The target is a eukaryotic acireductone dioxygenase.

Target sequence: MVKAWYLDTGDIKEQQINGDNVITSIDLKTLYEKSGVEYYKIENLYNDELLENIKQERNYNYEDEINISREGLKDFDKMVKNFYTEHLHEDEEIRLVLDGSGFFDVRDINDKWVRIEVIPGDLLILPGGIYHRFSLGAEEYVKLTRLFVNEPIWTAHNRPEADNLECRKLYINKLKY

Starting minibinder sequence: GVHISAPINLSDDLIEKIEAFDPDAEEDGNNIEVEAESAESGKTRTYAFFVVKDEDGDLWLYDQAF

This is the structural model for those sequences.
């Protein structure tokens, strides 16, 4: 079961007072309804019927693999800060965790952060125009498959400048109406 | 040197543009946008690389995005 919860419930002091471990978790239906984010559990990372059906139905015909680790990157700390900068892409972001762990934070329709913990087998589809950021788990390591329709475009558009992009306006309109 | 984590076809003009980029300059930030031919598809497309300069002055361009 994927874990997702709200990070910012308005009053951090009130949240801490009500319980040291109070977590406002959300289920997958609520996550989709409030943000448009889709989740799928992939049981077999190399031969999964659900994954192949998703690829065919959505025409994900591009696939690559990325590996984020301190050993694999020049200036790891700068890269980690870059991943955590709130931004959006014009196209869907499709990520399947192969190894390691991390967190995808996404803004819901009420502009509240939802943190989604991802571990091997977790497939997330973030809609184009959603503001989000990524952080590593405690092991500081993740390996991911990235999927895309045709030639990928990974351009990140930072907040708030991206508020005026057509993809952002379309996302908000689709989510609200 | 220039190190690029994506399968692109390099041209002298592209290398010159990348080598002129300074990721430590505040005006441009850490990302360079380039149009380049993909070595895999043969099509020209826009790449948005995150750029790191190492201690030897070499540039490292990463296509690793979230």
């Amino acid at each position: 079961m994927v874990k997702a919860w709200y990070l910012d419930t308005g009053d951090i002091k009130e949240q801490q007072i009500n319980g040291d471990n109070v977590i406002t978790s959300i289920d997958l239906k609520t996550l989709y309804e409030k943000s448009g984010v889709e989740y799928y559990k992939i049981e077999n990372l190399y031969n999964d019927e659900l994954l192949e059906n998703i690829k065919q139905e959505r025409n994900y015909n591009y696939e690559d693999e990325i590996n984020i680790s301190r050993e694999g990157l020049k200036d790891f700390d700068k890269m980690v800060k870059n991943f955590y900068t709130e931004h959006l892409h014009e196209d869907e972001e499709i990520r399947l965790v192969l190894d390691g762990s991390g967190f995808f934070d996404v803004r819901d329709i009420n502009d509240k952060w939802v943190r989604i913990e991802v571990i091997p087998g977790d497939l997330l589809i973030l809609p184009g125009g959603i503001y989000h950021r990524f952080s590593l788990g405690a092991e500081e390591y993740v390996k991911l498959t990235r999927l895309f329709v045709n030639e990928p475009i990974w351009t990140a558009h930072n907040r708030p400048e991206a508020d005026n992009l057509e993809c952002r306006k379309l996302y908000i309109n689709k989510l609200k109406y | 040197g220039v190190h690029i984590s994506a399968p692109i076809n390099l041209s002298d003009d592209l290398i010159e543009k990348i080598e002129a980029f300074d990721p430590d300059a505040e005006e441009d930030g850490n990302n360079i946008e380039v149009e380049a031919e993909s070595a895999e598809s043969g099509k020209t497309r826009t790449y948005a690389f995150f750029v790191v300069k190492d201690e030897d002055g070499d540039l490292w361009l990463y296509d690793q995005a979230f």

Every structure and every change in binding described here comes from computation, not measurement.

## Mutant 1: G29E

Introduced into the binder, G29E leaves the predicted affinity about where it was. Neither glycine nor glutamate at this loop position holds a contact with the target. Binder Asn31 picks up a hydrogen bond to target Asn82, to no evident benefit, and the starting design remains the parent sequence.

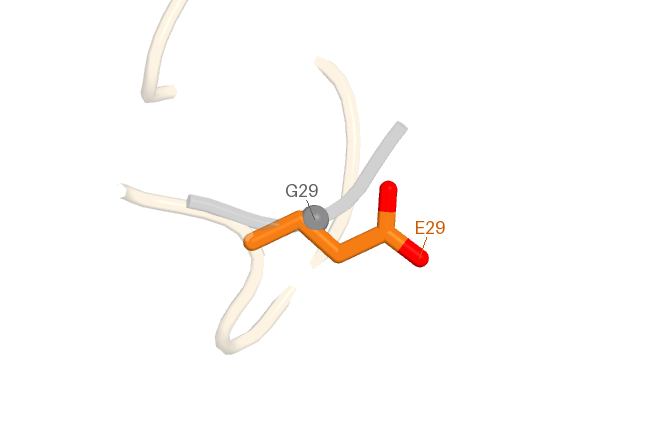
G29E, with the old residue gray and the new one orange; target residues, blue in the close-ups, are too distant to appear here. In every panel, a dashed line is a polar contact in that particular model; the text follows the consensus of the predictions, so the two can differ.

## Mutant 2: F50M+F66L

For F50M+F66L, the predicted outcome is a large loss of affinity. In the parent sequence, Phe50 lies against target Lys78, Met79 and Asn82, while the C-terminal Phe66 nestles among target Ile68, Phe83, Phe104, Phe134 and Leu144. The mutant cannot be placed reliably and is dropped. Lost aromatic packing is a plausible cause, but we cannot divide the blame between the substitutions.

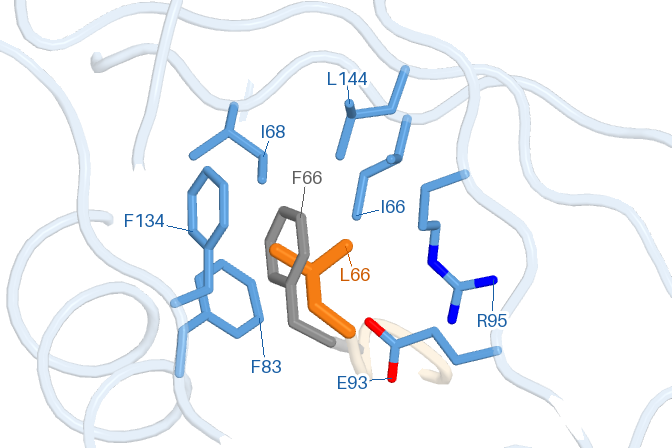
F66L among target residues including Ile68, Phe83, Phe134 and Leu144.

## Mutant 3: W60Y+D63L

With W60Y+D63L, the binder is expected to bind about as strongly as before. Tyrosine rests on target Lys74, as tryptophan did. Leu63 gives up the salt bridge to target Arg146 but also removes a negative charge near target Asp64, and binder Ser38 and Gln64 gain hydrogen bonds. These effects may cancel, and the pair is not kept.

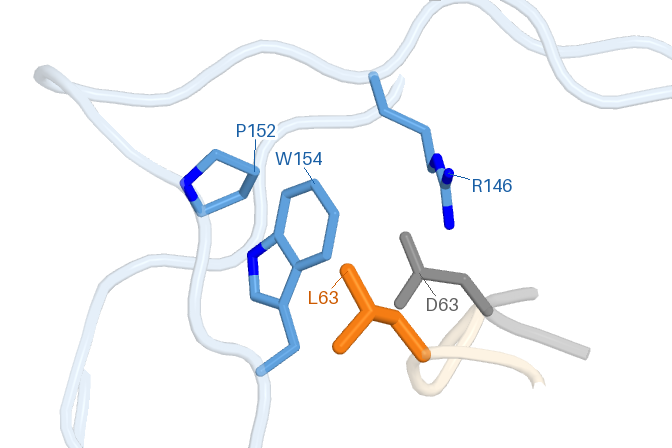
D63L beside target Arg146, Pro152 and Trp154.

## Mutant 4: F50W

F50W gives a binder whose modelled affinity is compromised. No dependable binding geometry emerges, so there are no new contacts to inspect. My guess is that the bulkier indole fits poorly where the phenyl ring, on the binder's third strand, meets the target helix carrying Lys78, Met79 and Asn82. Phe50 stays.

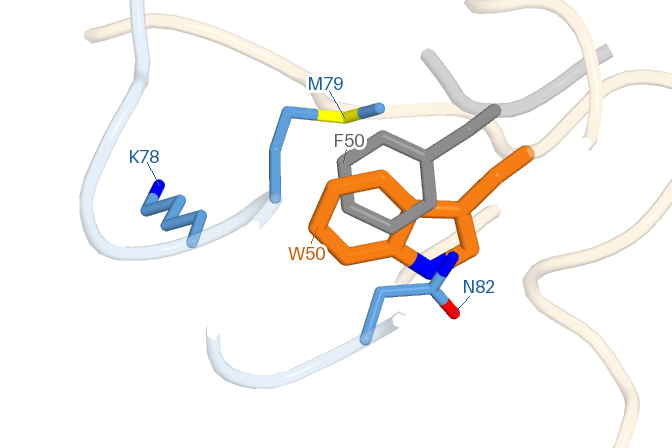
F50W with target Lys78, Met79 and Asn82.

## Mutant 5: A65E

For A65E, the prediction is a large gain of affinity. Alanine in the binder's tail touched target Trp154 and made a backbone hydrogen bond to target Arg95. Now the binder shifts: Glu65 hydrogen-bonds to target His87 and His89, and its backbone bonds to target Arg146 and Trp154. This polar network presumably outweighs the nearby negative charge of target Glu93. A65E enters the parent sequence.

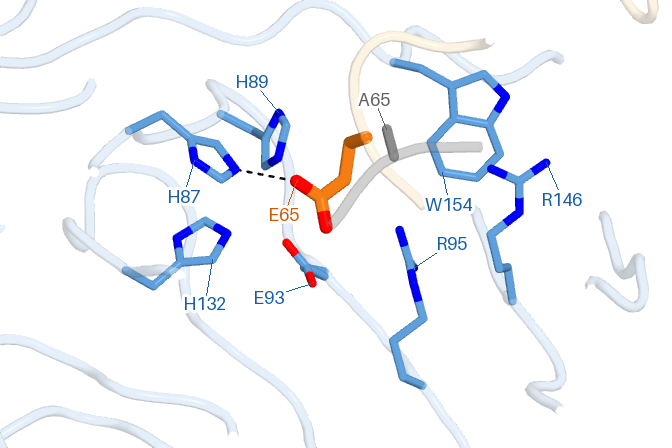
A65E with target residues including His87, His89, Glu93, Arg146 and Trp154.

## Mutant 6: I8Q

If the binder carries I8Q, it is predicted to bind much less strongly. Neither residue at this loop position engages the target, so direct contacts do not explain the result. Elsewhere, hydrogen bonds from binder Ser38 to target Glu151 and from binder Glu65 to target Trp154 disappear. Isoleucine may support the binder's own fold, and it is retained.

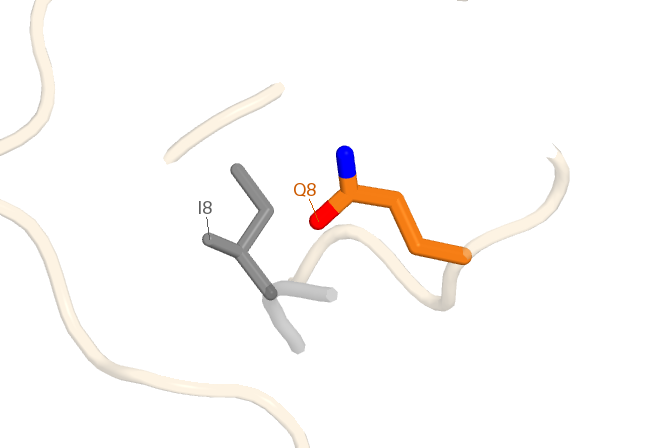
I8Q, with the old binder overlaid on the new pose and no target residue near enough to draw.

## Mutant 7: F66L

Introduced alone, F66L roughly conserves the computed affinity. In this shifted parent, Phe66 contacts target Ile66, Ile68, Leu73, Met79 and Phe83. Leucine trades target Leu73 and Met79 for Phe134 and Leu144, keeping the backbone hydrogen bond to target Arg95. An aliphatic side chain therefore seems adequate, at least alongside binder Glu65. The parent sequence keeps Phe66.

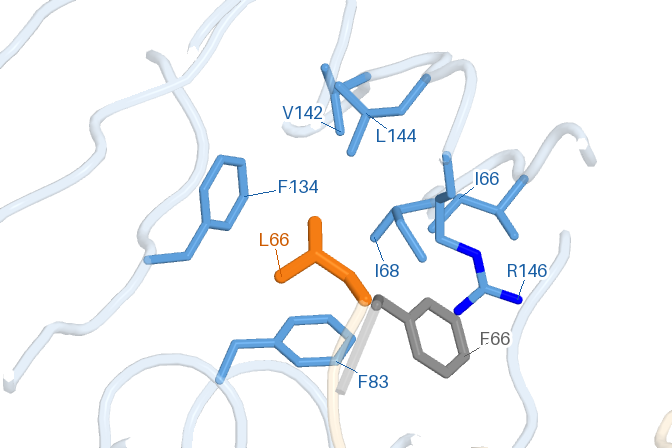
F66L amid target residues including Ile66, Ile68, Phe83, Phe134 and Leu144.

## Mutant 8: W60Y+E65M

The predicted outcome of W60Y+E65M is a gain of affinity. Tyr60 preserves the contact with target Lys74. Met65 abandons glutamate's histidine bonds and settles against target Ile66, Ile68 and Phe83, its backbone bonding to target Arg95. Binder Gln64 also gains a hydrogen bond to target Asn82 and contact with target Trp154.

Covering a hydrophobic patch while removing a charge near target Glu93 is an attractive explanation, though this mutant alone cannot separate the substitutions. Both join the parent sequence.

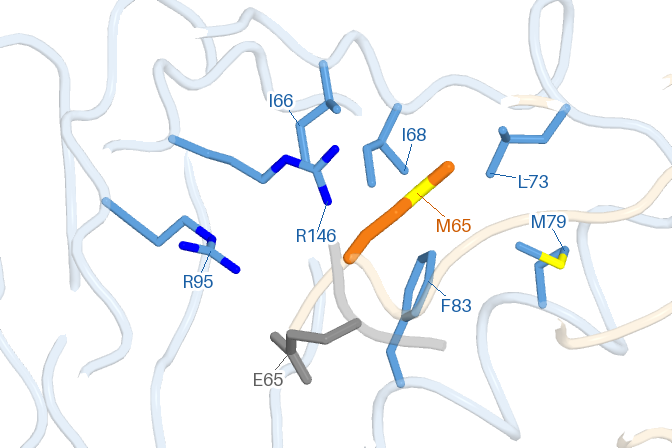
E65M with target residues including Ile66, Ile68, Phe83 and Arg95.

## Mutant 9: S5Q

With S5Q, the binder is expected to hold the target about as strongly. Serine and glutamine are both polar, and neither makes a lasting target contact from this loop. The substitution is not carried forward.

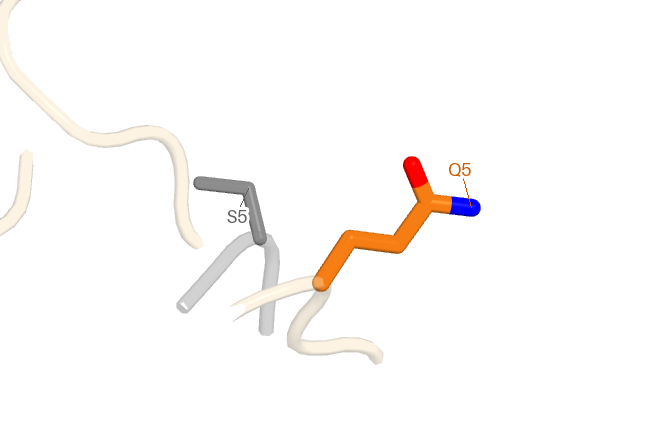
S5Q, with no target residue close enough to show.

## Mutant 10: M65E

Introducing M65E lowers the predicted affinity. Glutamate recovers its bonds to target His87 and His89, but leaves the hydrophobic patch and again sits near target Glu93. Binder Gln64 also loses its bond to target Asn82. Because Tyr60 is unchanged, this comparison isolates position 65: methionine is preferred to glutamate, and it stays.

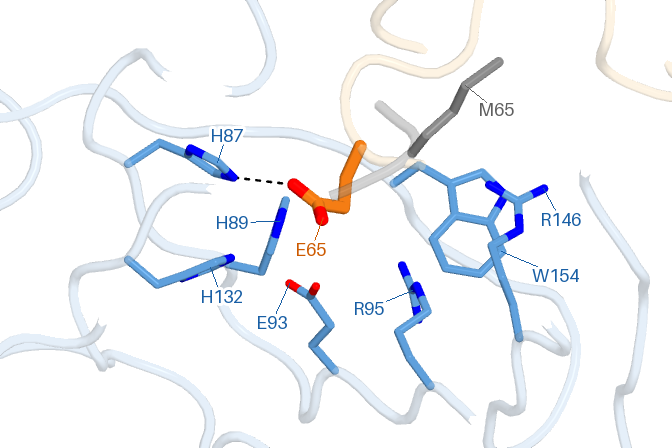
M65E near target His87, His89, Glu93, Arg146 and Trp154.

## Mutant 11: S5Q+G29E

For S5Q+G29E, essentially no change in affinity is predicted. Neither loop position has a persistent target contact before or after, consistent with how each substitution behaves alone. The parent sequence stands.

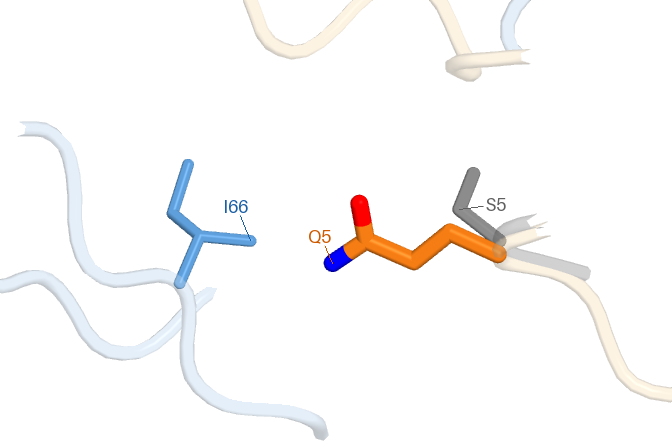
S5Q, with target Ile66 in view.

## Mutant 12: D63L

If D63L is made alone, the binder is predicted to bind less strongly. Asp63 forms a salt bridge with target Arg146 and a hydrogen bond to target Trp154, whereas leucine keeps only the packing against that tryptophan. Asp63 is retained.

Why was D63L tolerated in mutant 3? There it came with W60Y, and the aspartate it replaced lay near target Asp64 and lacked the tryptophan hydrogen bond, so there may have been less to lose.

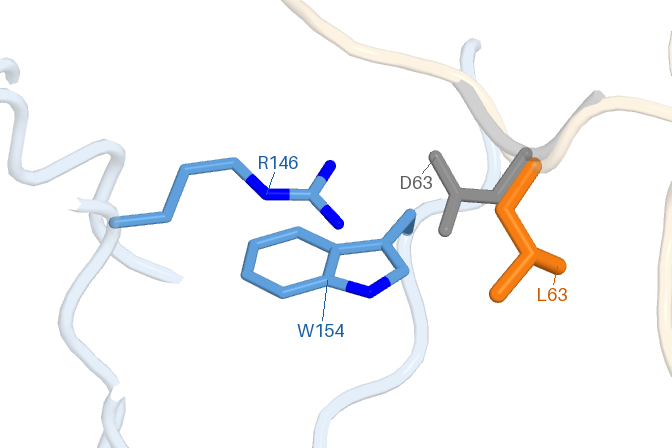
D63L next to target Arg146 and Trp154.

## Mutant 13: F50E+F66W

Together, F50E+F66W severely compromise the modelled affinity. The complex is too uncertain to read contacts from. Glutamate would remove the ring lying on the target helix at Met79, and tryptophan might crowd the pocket lined by target Phe104, Phe134 and Leu144. Either or both could be responsible, and neither is kept.

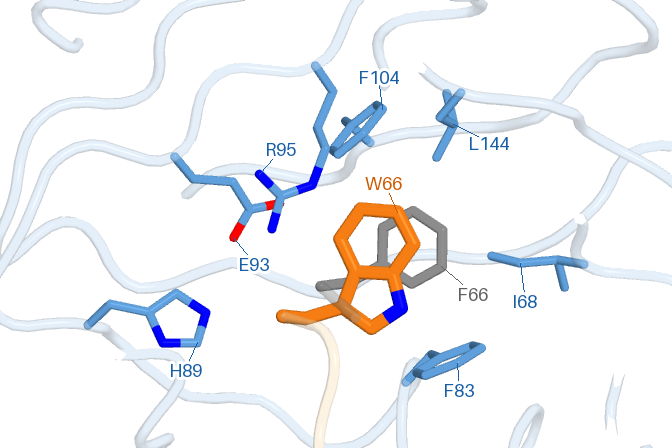
F66W with target residues including Ile68, Phe83, Phe104 and Leu144.

## Mutant 14: G29E+M65E

For G29E+M65E, the computed outcome is a large loss of affinity. Glu29 still has no stable target partner. Glu65 loses methionine's hydrophobic contacts, this time without gaining the histidine bonds; it merely touches target Trp154 and keeps the backbone bond to target Arg95. The single mutants point to M65E as the likelier cause, though they do not account for the size of the drop. The pair is discarded.

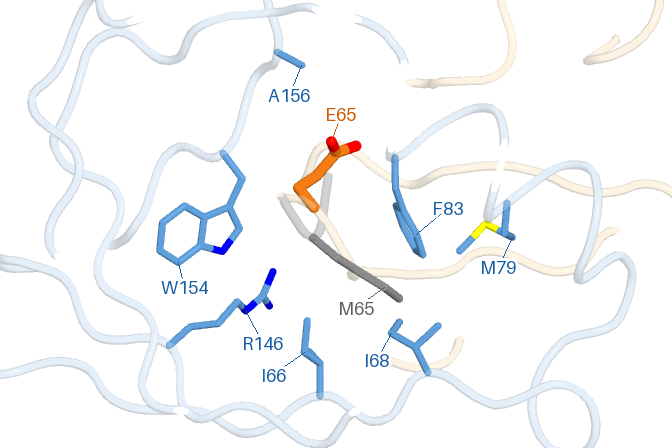
M65E with target residues including Ile66, Ile68, Phe83 and Trp154.

## Mutant 15: Q64Y+F66L

Carrying Q64Y+F66L, the binder is expected to bind less strongly. Gln64 hydrogen-bonded to target Asn82 and lay against target Trp154 and Ala156; tyrosine instead meets target Ile66, Leu73 and Phe83. Leu66 loses contact with target Ile68 and Phe104, along with the backbone bond to target His89. F66L was neutral in a different parent, so I would not blame tyrosine alone. The parent sequence is unchanged.

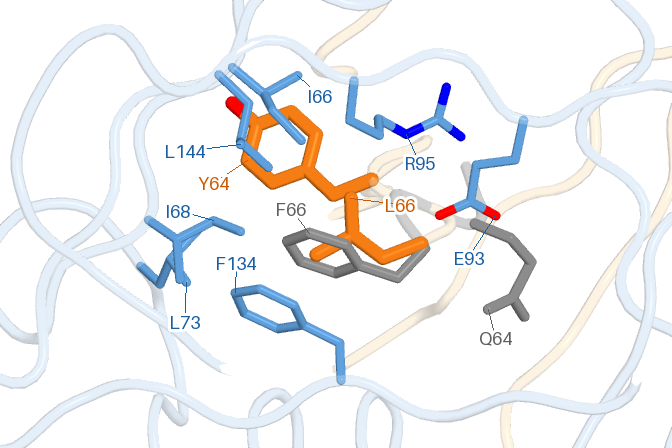
Q64Y+F66L with target residues including Ile66, Ile68, Leu73, Phe134 and Leu144.

## Mutant 16: Q64I

Introduced into the binder, Q64I sharply reduces the predicted affinity. Isoleucine cannot make glutamine's side-chain hydrogen bond to target Asn82, and it turns to target Ile66, Ile68, Met79 and Phe83, largely the patch that binder Met65 uses. Binder Ser38 and Ser41 also lose their hydrogen bonds to target Glu151. A hydrophobic residue here may pull the tail out of position and disturb the wider interface. Gln64 stays.

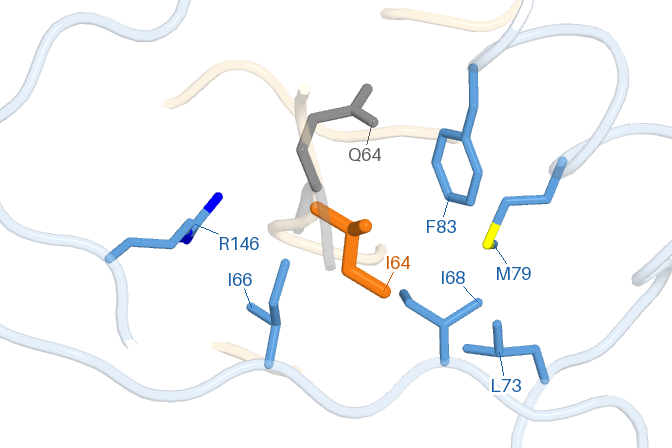
Q64I, with the old binder overlaid on the new pose, near target Ile66, Ile68, Met79 and Phe83.

## What the target wants

The best design is mutant 8, which differs from the start by W60Y+A65M. It is predicted to bind far better, through a confidently modelled interface.

Final sequence: GVHISAPINLSDDLIEKIEAFDPDAEEDGNNIEVEAESAESGKTRTYAFFVVKDEDGDLYLYDQMF

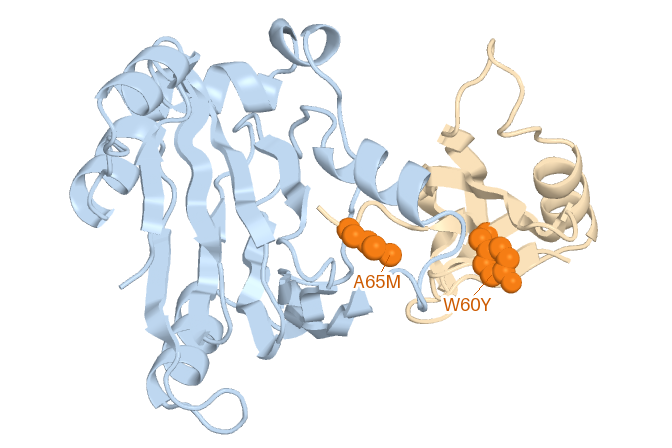
The final complex, with the target pale blue, the binder pale orange and the side chains changed by W60Y+A65M as orange spheres.

The predictions favor a binder tail with two polar residues followed by two hydrophobic ones. Asp63 pairs with target Arg146, and Gln64 hydrogen-bonds to target Asn82, with both lying against target Trp154. Met65 covers target Ile66, Ile68 and Phe83; glutamate there beats alanine but falls short of methionine. Phe66 fills the pocket containing target Phe104, Phe134 and Leu144, with leucine an equal substitute only in the Glu65 background where it was tested alone.

Along the binder's strands, the predictions favor keeping Phe50 against the target helix and an aromatic residue at position 60, either tyrosine or tryptophan, against target Lys74. Binder Tyr62 on target Leu73 and Met79, and the salt bridges from binder Asp24 and Arg45 to target Lys78 and Glu151 respectively, also belong to the modelled interface but were never varied.

The predictions argue against hydrophobic replacements at binder positions 63 and 64, against replacing Phe50, and against glutamine in place of Ile8, even though that residue lies outside the interface. The substitutions tried at binder positions 5 and 29 make little difference on their own.